# Mutating a nanobody against UDP-N-acetylglucosamine 2-epimerase

The starting design was a 118-residue nanobody directed at UDP-N-acetylglucosamine 2-epimerase from Bacteroidota. All structures here were modeled, so every effect on binding is a prediction rather than a measurement.

Target: MKLGVLTSSRADFGIYKQLLKEISELINFEIIAFGTHLSKFHGFTIDEIKSEFSVPIHEINTVIANDDMNSISTSYGLTVQKFVDFWDNNNFDIVLCLGDRYEMNAAVQAGIPYNIRFAHFHGEKNLLVRLIIFTGIK

Starting nanobody: QVQLQESGGGLVQAGGSLRLSCAASAAIFSRYDMGWYRQAPGKERAAAAAAYRDGSTRAADSVKGRFTISRDNAKNTVYLQMNSLKPEDTAVYYCAAWTDDYGEPPYWGQGTQVTVSS

The predicted pose of the binder on its target:
């Protein structure tokens, strides 16, 4: 089983962190980092991921919008386009996503025509049980 | 309006110490991660240290162990303690405030010069 983990910000990563530590020896996963993780002006977000995990980390550079609506809308479209290439070239059995921010939405929407199986992280209990069943562990 | 006021820069000999301060408005302090960026001559502005809202901190590898960042929530102030300074630490140091909102650019102070003489 190969699990993809979509994370667009330090806040997203913080939400996943405990789950990913619990499954790190049970399930092969790869991290898909985009959004503010790739901004050099939003702290050390990608470096934090690299210090916590040694799994493959895909860095998808999406343009960080200025504070006008044209730039925000354009960055949404670029994110969709970048993720089309990513989904076309990468296969996962399940991809975790969370939240309702438009950058996460863009990444997910690009995967729908590829029949990517997305699992929305809402509660650790149900998702962890499903992952254990898929791997055949306990 | 977000306002960031830096202080504490100056000239110091190698091996010396400086403490930078950044005062922020109270309305912003609780909503923003904060940190220090620096821009050396001929180089791009790069993160030196960050102090996140959750209380965690992080420093660039080049300054780890020498620079310590802290937040004083009562004073709405972020400090950068810079020890064992080297000539390569010479730069303009900028206070920054940011969120993880994709569409909100960081806010910047005016910058303070730090010069480390050999």
């Amino acid at each position: 089983m190969k699990l993809g983990v979509l994370t667009s910000s330090r806040a997203d990563f913080g939400i996943y962190k405990q789950l990913l530590k619990e499954i790190s020896e049970l399930i092969n996963f790869e991290i898909i980092a985009f959004g503010t993780h790739l901004s050099k002006f939003h702290g050390f977000t990608i470096d934090e991921i690299k210090s916590e995990f040694s799994v493959p980390i895909h860095e998808i550079n999406t343009v960080i919008a200025n504070d006008d609506m044209n730039s925000i809308s354009t960055s949404y479209g670029l994110t969709v386009q970048k993720f089309v290439d990513f989904w076309d070239n990468n296969n996962f059995d399940i991809v975790l996503c969370l939240g309702d921010r438009y950058e996460m939405n863009a990444a997910v929407q690009a995967g729908i025509p590829y029949n990517i199986r997305f699992a929305h992280f809402h509660g650790e209990k149900n998702l962890l049980v499903r992952l254990i069943i898929f791997t055949g562990i306990k | 309006q977000v306002q960031l006021q830096e202080s504490g820069g100056g000239l110091v000999q190698a091996g010396g110490s400086l403490r930078l301060s950044c005062a922020a408005s109270a309305a912003i302090f609780s909503r923003y991660d904060m940190g220090w960026y620096r821009q050396a001559p001929g180089k791009e502005r790069a993160a030196a240290a960050a102090a996140y809202r959750d209380g965690s901190t992080r420093a660039a590898d080049s300054v780890k162990g020498r620079f310590t960042i802290s937040r004083d929530n009562a004073k709405n102030t972020v400090y950068l303690q810079m020890n064992s300074l080297k000539p390569e630490d010479t730069a303009v140091y900028y206070c920054a405030a940011w969120t993880d909102d994709y569409g909100e650019p960081p806010y910047w102070g005016q910058g303070t010069q730090v010069t480390v003489s050999s």

Numbering is sequential along each chain and follows no antibody scheme. The nanobody sat across target residues K40 to F44. Its framework Y37 and W108 rested on target F41, its CDR2 reached target R10 and F44, and its CDR3 extended from target H42 toward V63 and D67. Each variant was made from, and compared with, the best design so far, called the reference.

## D54E/W98F/Y102E/P105T

Binder D54 formed a salt bridge with target R10, W98 lay against target H42 and G43, Y102 hydrogen-bonded to target T62 and V63, and P105 touched target D67. Predicted binding was far weaker after the four mutations. No reliable pose emerged, and the loss could not be assigned to any one of them.

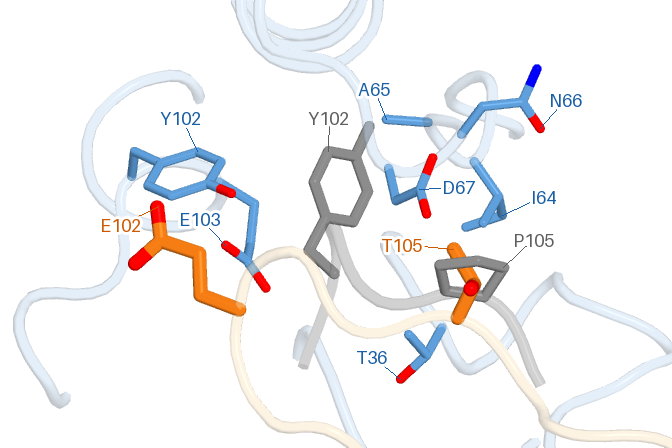
Y102E and P105T overlaid on the reference pose, with old side chains gray, new ones orange, and target residues including D67, Y102 and E103 blue. Here and below, any dashes link polar atoms that lie close in one sampled model; the text follows the consensus of the predictions, so the two can differ.

## Y52F

In CDR2, Y52 packed against target R10 and hydrogen-bonded to the backbone of target F44. Removing its hydroxyl brought a large predicted loss and left the pose uncertain. In the context of the starting interface, that hydrogen bond was probably an important anchor.

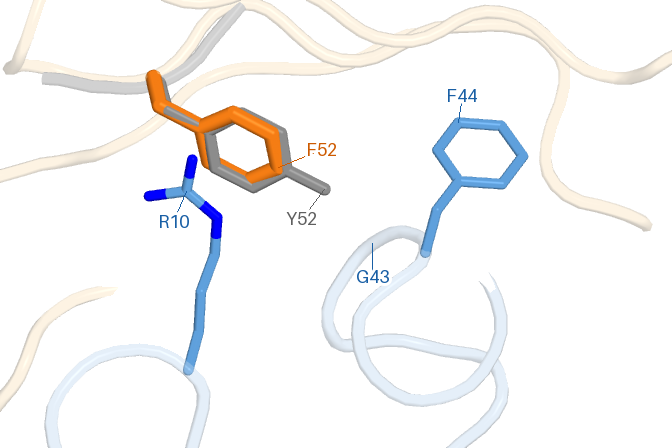
Y52F overlaid on the reference pose beside target R10, G43 and F44.

## D100Y/D101N/Y102D/P105L

In CDR3, D100 contacted target S9, A11 and R101, while D101 grazed target H42 and R101. Binder Y102 nestled among target G35, S75, Y102 and E103, and P105 met target D67. The variant ranked far lower and could not be placed reliably. Putting a charge where a ring had packed may have contributed.

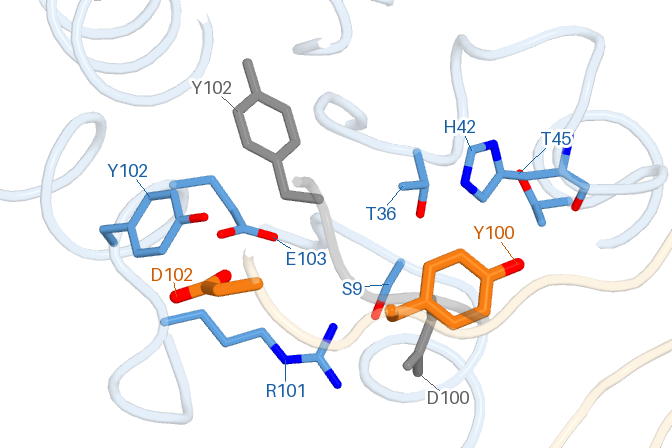
Y102D and D100Y overlaid on the reference pose near target S9, R101 and Y102.

## Y52S

Serine replaced the tyrosine that touched target R10 and F44. Predicted binding was much weaker, with no dependable pose. Serine has a hydroxyl too, but was probably too short to reproduce either the hydrogen bond or the packing.

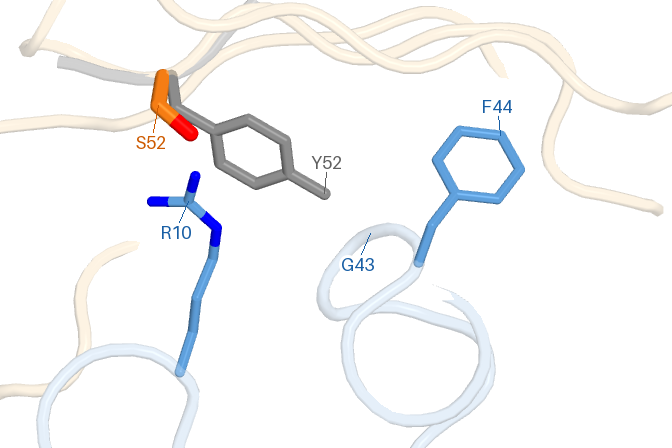
Y52S overlaid on the reference pose beside target R10, G43 and F44.

## S56G/R58Y/W98E/D100E

In CDR2, S56 hydrogen-bonded to target R10 and R58 leaned on target F44. In CDR3, W98 covered target H42 and G43, and D100 touched target S9 and A11. The result was a large predicted loss without a trustworthy pose. Losing the aromatic surface at 98 was one possible cause among several.

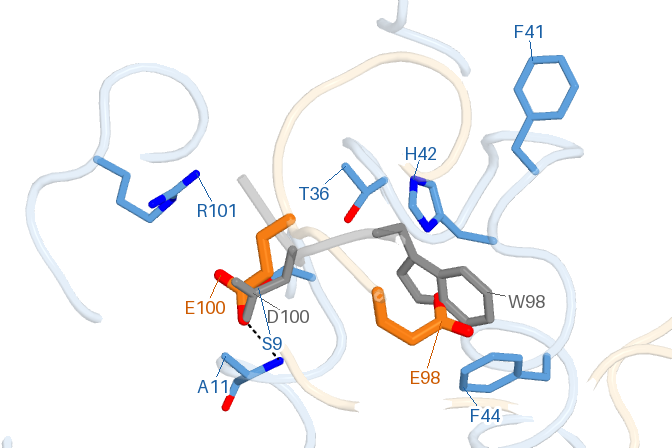
D100E and W98E near target S9, A11, H42 and R101.

## A50W/Y52F

CDR2 residue A50 touched target F44, while Y52 contacted target R10 and the F44 backbone. This pair of mutations ranked higher and became the reference.

W50 packed against target H42 and G43 and hydrogen-bonded to the F41 backbone, while F52 lay against target R10 and T45. The pose shifted, giving binder R58 a hydrogen bond to the target G43 backbone and breaking the salt bridge between binder E44 and target K40. Since Y52F alone had ranked far lower, A50W made the difference, probably by supplying an alternative anchor through its large ring and indole NH.

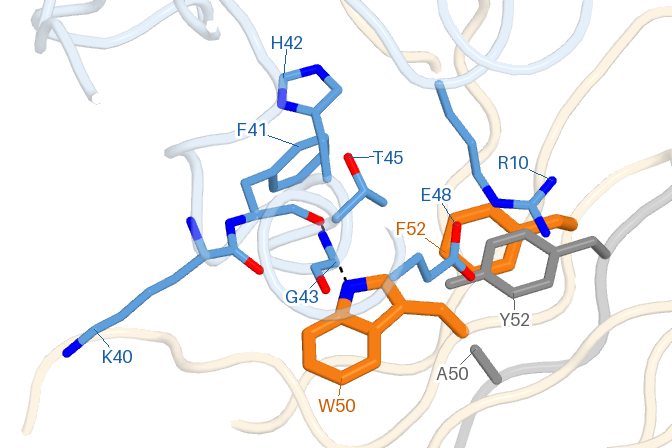
Y52F and A50W with target R10, F41, H42, G43 and T45.

## P106Y

P106, in CDR3, rested on target F41. With tyrosine there, predicted binding was far weaker. The new ring only brushed target D67, the pose moved, and binder W50 lost its hydrogen bond to the target F41 backbone. Contacts gained elsewhere apparently did not compensate.

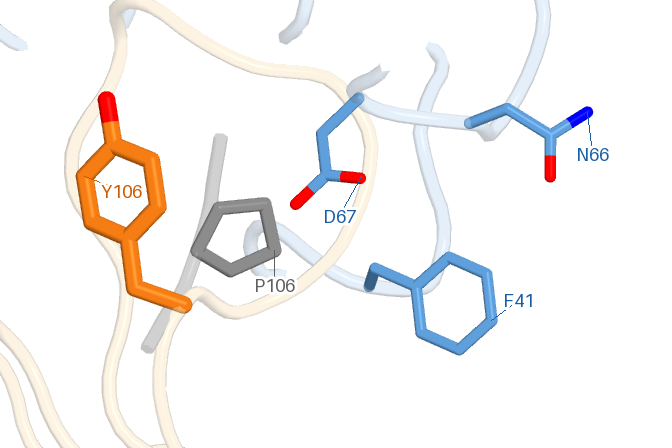
P106Y near target F41, N66 and D67.

## F52Q/P106S

Binder F52 packed against target R10 and T45, and P106 against target F41. Making both polar caused a large predicted loss, and no credible pose remained. Either mutation could have removed useful nonpolar packing.

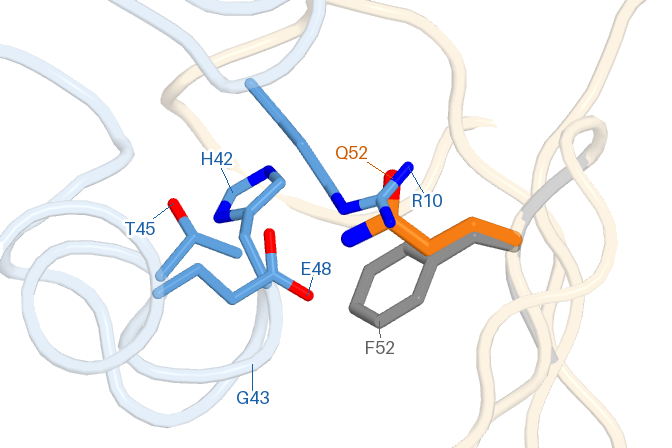
F52Q overlaid on the reference pose near target R10, G43 and T45.

## W50A/W98E

Together, binder W50 and W98 covered target F41, H42 and G43. Replacing them ranked far lower and left the placement unresolved. The variant recreated the unfavorable pairing of A50 with F52, so the cost of W98E itself was unclear.

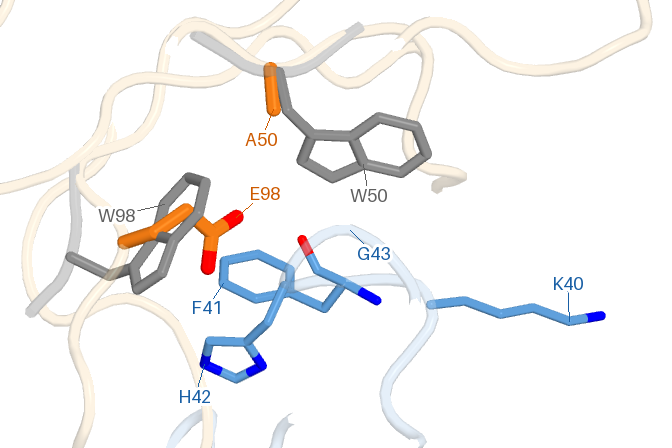
W50A and W98E overlaid on the reference pose along target K40 to G43.

## F52L

Leucine replaced the ring lying against target R10 and T45. Predicted binding fell sharply, with no reliable pose. Hydrophobicity alone seemed insufficient, perhaps because a flat aromatic face suits a neighboring arginine better than a branched chain does.

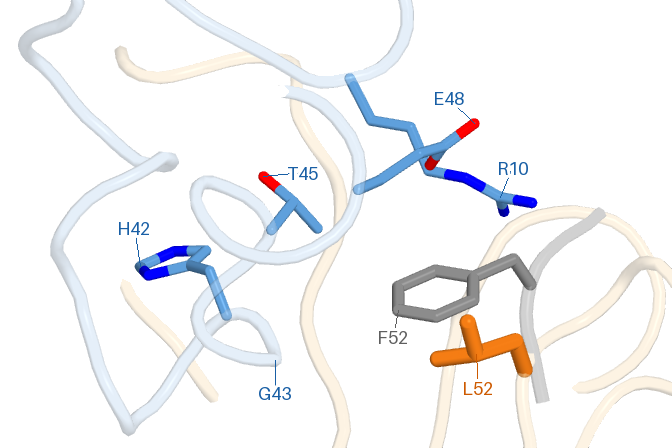
F52L beside target R10, G43 and T45.

## D100L/Y102F/P105V/P106V

In the reference CDR3, D100 touched target S9, P105 met target M69 and I72, and P106 met target F41. Binder Y102 now only grazed the target's own Y102. The variant ranked far lower.

In a shifted pose, F102 packed broadly against target residues including V63, I72 and Y76, L100 touched target A11, and V105 reached target F41. However, V106 had no steady partner and binder W98 left F41. Removing both prolines may have loosened the loop enough to outweigh the added packing.

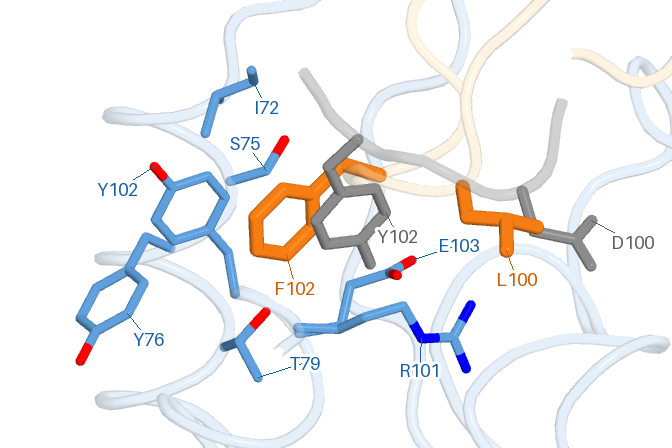
Y102F and D100L near target I72, S75, Y76, Y102 and E103.

## F52R/R58L/W98I/D101T

Binder F52 touched target R10 and T45, while R58 bonded to the target G43 and F44 backbone and paired with D47. Binder W98 covered target F41 and H42, and D101 skimmed target R101. A large predicted loss followed, with no convincing pose. Placing a positive charge near R10 and removing one near D47 were both plausible, unisolated causes.

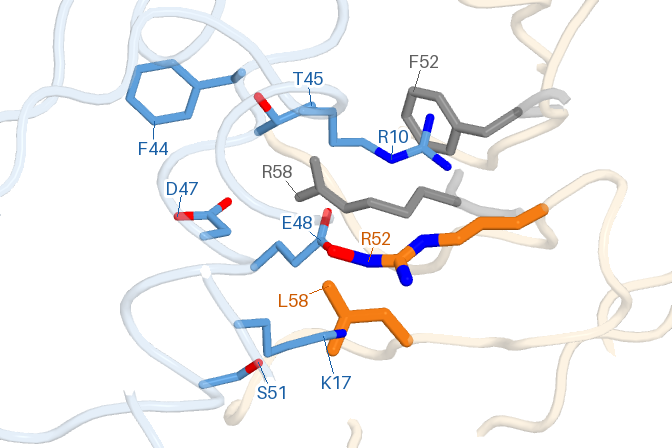
F52R and R58L near target R10, F44, T45 and D47.

## P106W

Tryptophan replaced the proline on target F41. Predicted binding was weaker, though the loss was smaller than with tyrosine. W106 packed against target F41 and H42, but binder W98 lost its F41 contact, suggesting that the two rings competed for one surface.

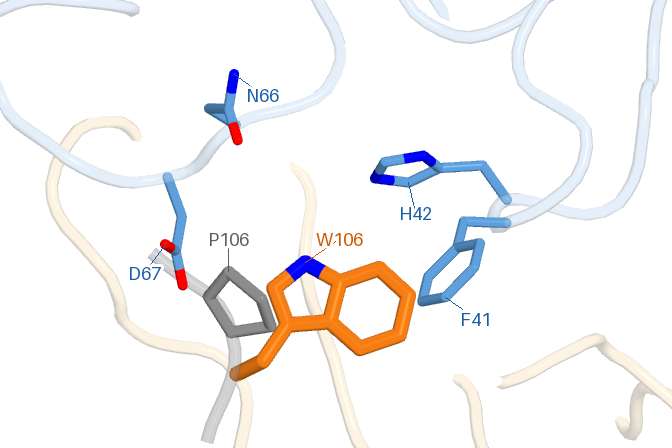
P106W with target F41, H42, N66 and D67.

## R58K

R58 hydrogen-bonded to the backbone of target G43 and F44 and formed a salt bridge with target D47. Lysine gave a predicted gain and joined A50W/Y52F in the reference. It kept the G43 bond and the salt bridge but added nothing, so the contacts did not explain the improvement.

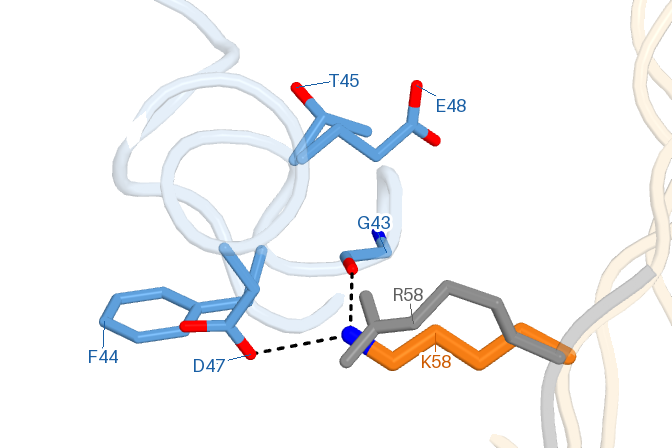
R58K beside target G43, F44 and D47.

## G103P

G103, in CDR3, made only glancing contact with target Y102. Proline left predicted binding essentially unchanged, and the reference stayed. As the pose shifted, P103 packed against target S71 and I72, and binder W50 gained contacts with target K40. Losses elsewhere, including the hydrogen bond from binder D100 to target S9, may have offset these gains.

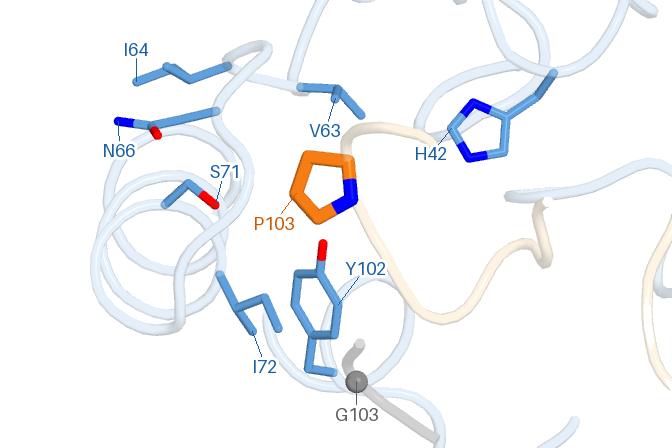
G103P near target V63, S71 and I72, with the old binder overlaid on the new pose.

## F52L/P105Y

Binder F52 lay against target R10 and T45, and P105 against target D68, M69 and I72. The variant ranked far lower and lacked a dependable pose. F52L had already been costly alone and may have been enough to account for this.

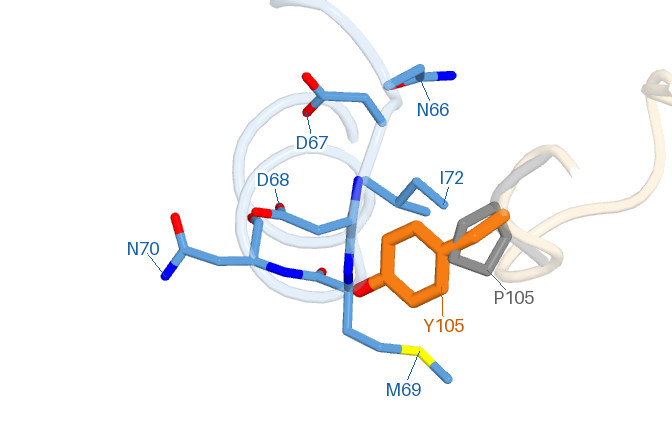
P105Y overlaid on the reference pose near target D68, M69 and I72.

## F52W/S56A/W98F/G103P

In CDR2, F52 touched target R10 and T45, and S56 hydrogen-bonded to R10. In CDR3, W98 covered target F41 and H42, and G103 grazed target Y102. Predicted binding was stronger, and all four mutations entered the reference.

W52 kept the R10 and T45 contacts and added target G43, while A56 scarcely reached R10. F98 stayed on target H42, and P103 met target V63 and I72. The pose shifted, bringing binder R45 and W50 into hydrogen bonds with target K40. A broader ring at 52 and a stiffer CDR3 may have cooperated, but no single mutation could be credited, and G103P alone had been neutral.

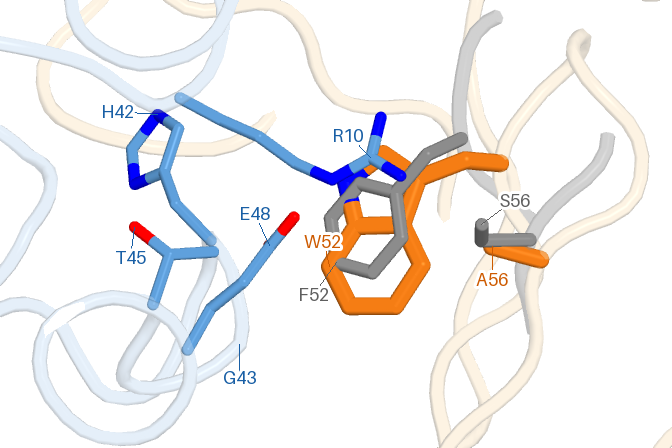
F52W and S56A near target R10, G43 and T45.

## W52Y/Y102T

W52 packed against target R10, G43 and T45, while binder Y102 hydrogen-bonded through its backbone to target H42. The variant ranked about level with the reference and was not carried forward. Y52 retained the R10 and T45 packing and bonded to the target H42 backbone, and T102 kept its backbone bond. The pair was probably tolerated because 52 stayed aromatic and the contact at 102 needed no particular side chain.

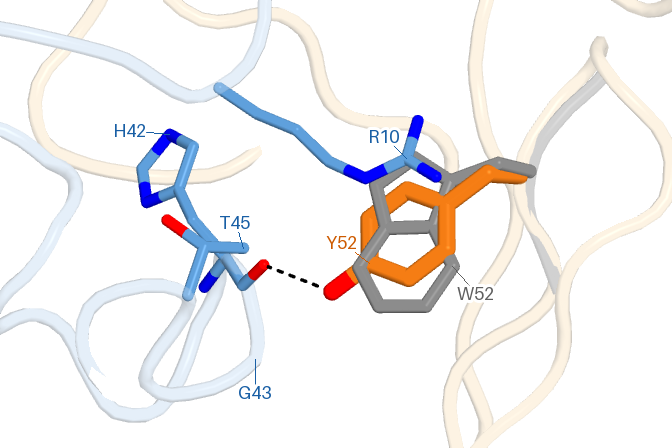
W52Y beside target R10, H42, G43 and T45.

## The final design: A50W/Y52W/S56A/R58K/W98F/G103P

The best design carried six mutations. Its predicted binding was far stronger than that of the start, and its interface was modeled with confidence.

Final nanobody: QVQLQESGGGLVQAGGSLRLSCAASAAIFSRYDMGWYRQAPGKERAAAAWAWRDGATKAADSVKGRFTISRDNAKNTVYLQMNSLKPEDTAVYYCAAFTDDYPEPPYWGQGTQVTVSS

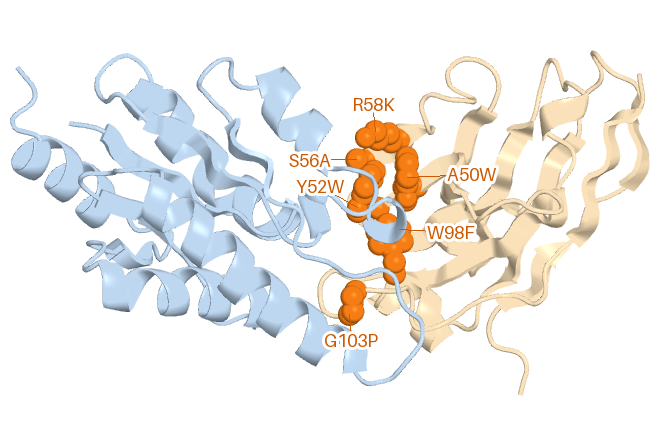
The final complex, with the target pale blue, the binder pale orange, and side chains that differ from the start as orange spheres.

## What this target wants from a binder

The predictions favored a binder that gripped target K40 to T45 through aromatic packing and hydrogen bonds to the target backbone. Tryptophan at binder position 50 did both. Binder Y37, P105 and W108 surrounded target F41, and an aromatic residue at 98 covered target H42.

Beside target R10, the models preferred an aromatic ring at binder position 52, with phenylalanine tolerated only alongside W50. Complementary charges completed the final interface: binder D54 with target R10, binder D101 with target R101, and binder K58 with target D47, where lysine ranked above arginine. Proline at 103 fitted against target V63 and I72, although it brought no predicted gain alone.

The predictions argued against nonaromatic residues at 52 and bulky rings in place of P106. Variants that removed the ring at 98 or replaced P105 also ranked far lower, but always carried other mutations, so those cautions are less certain.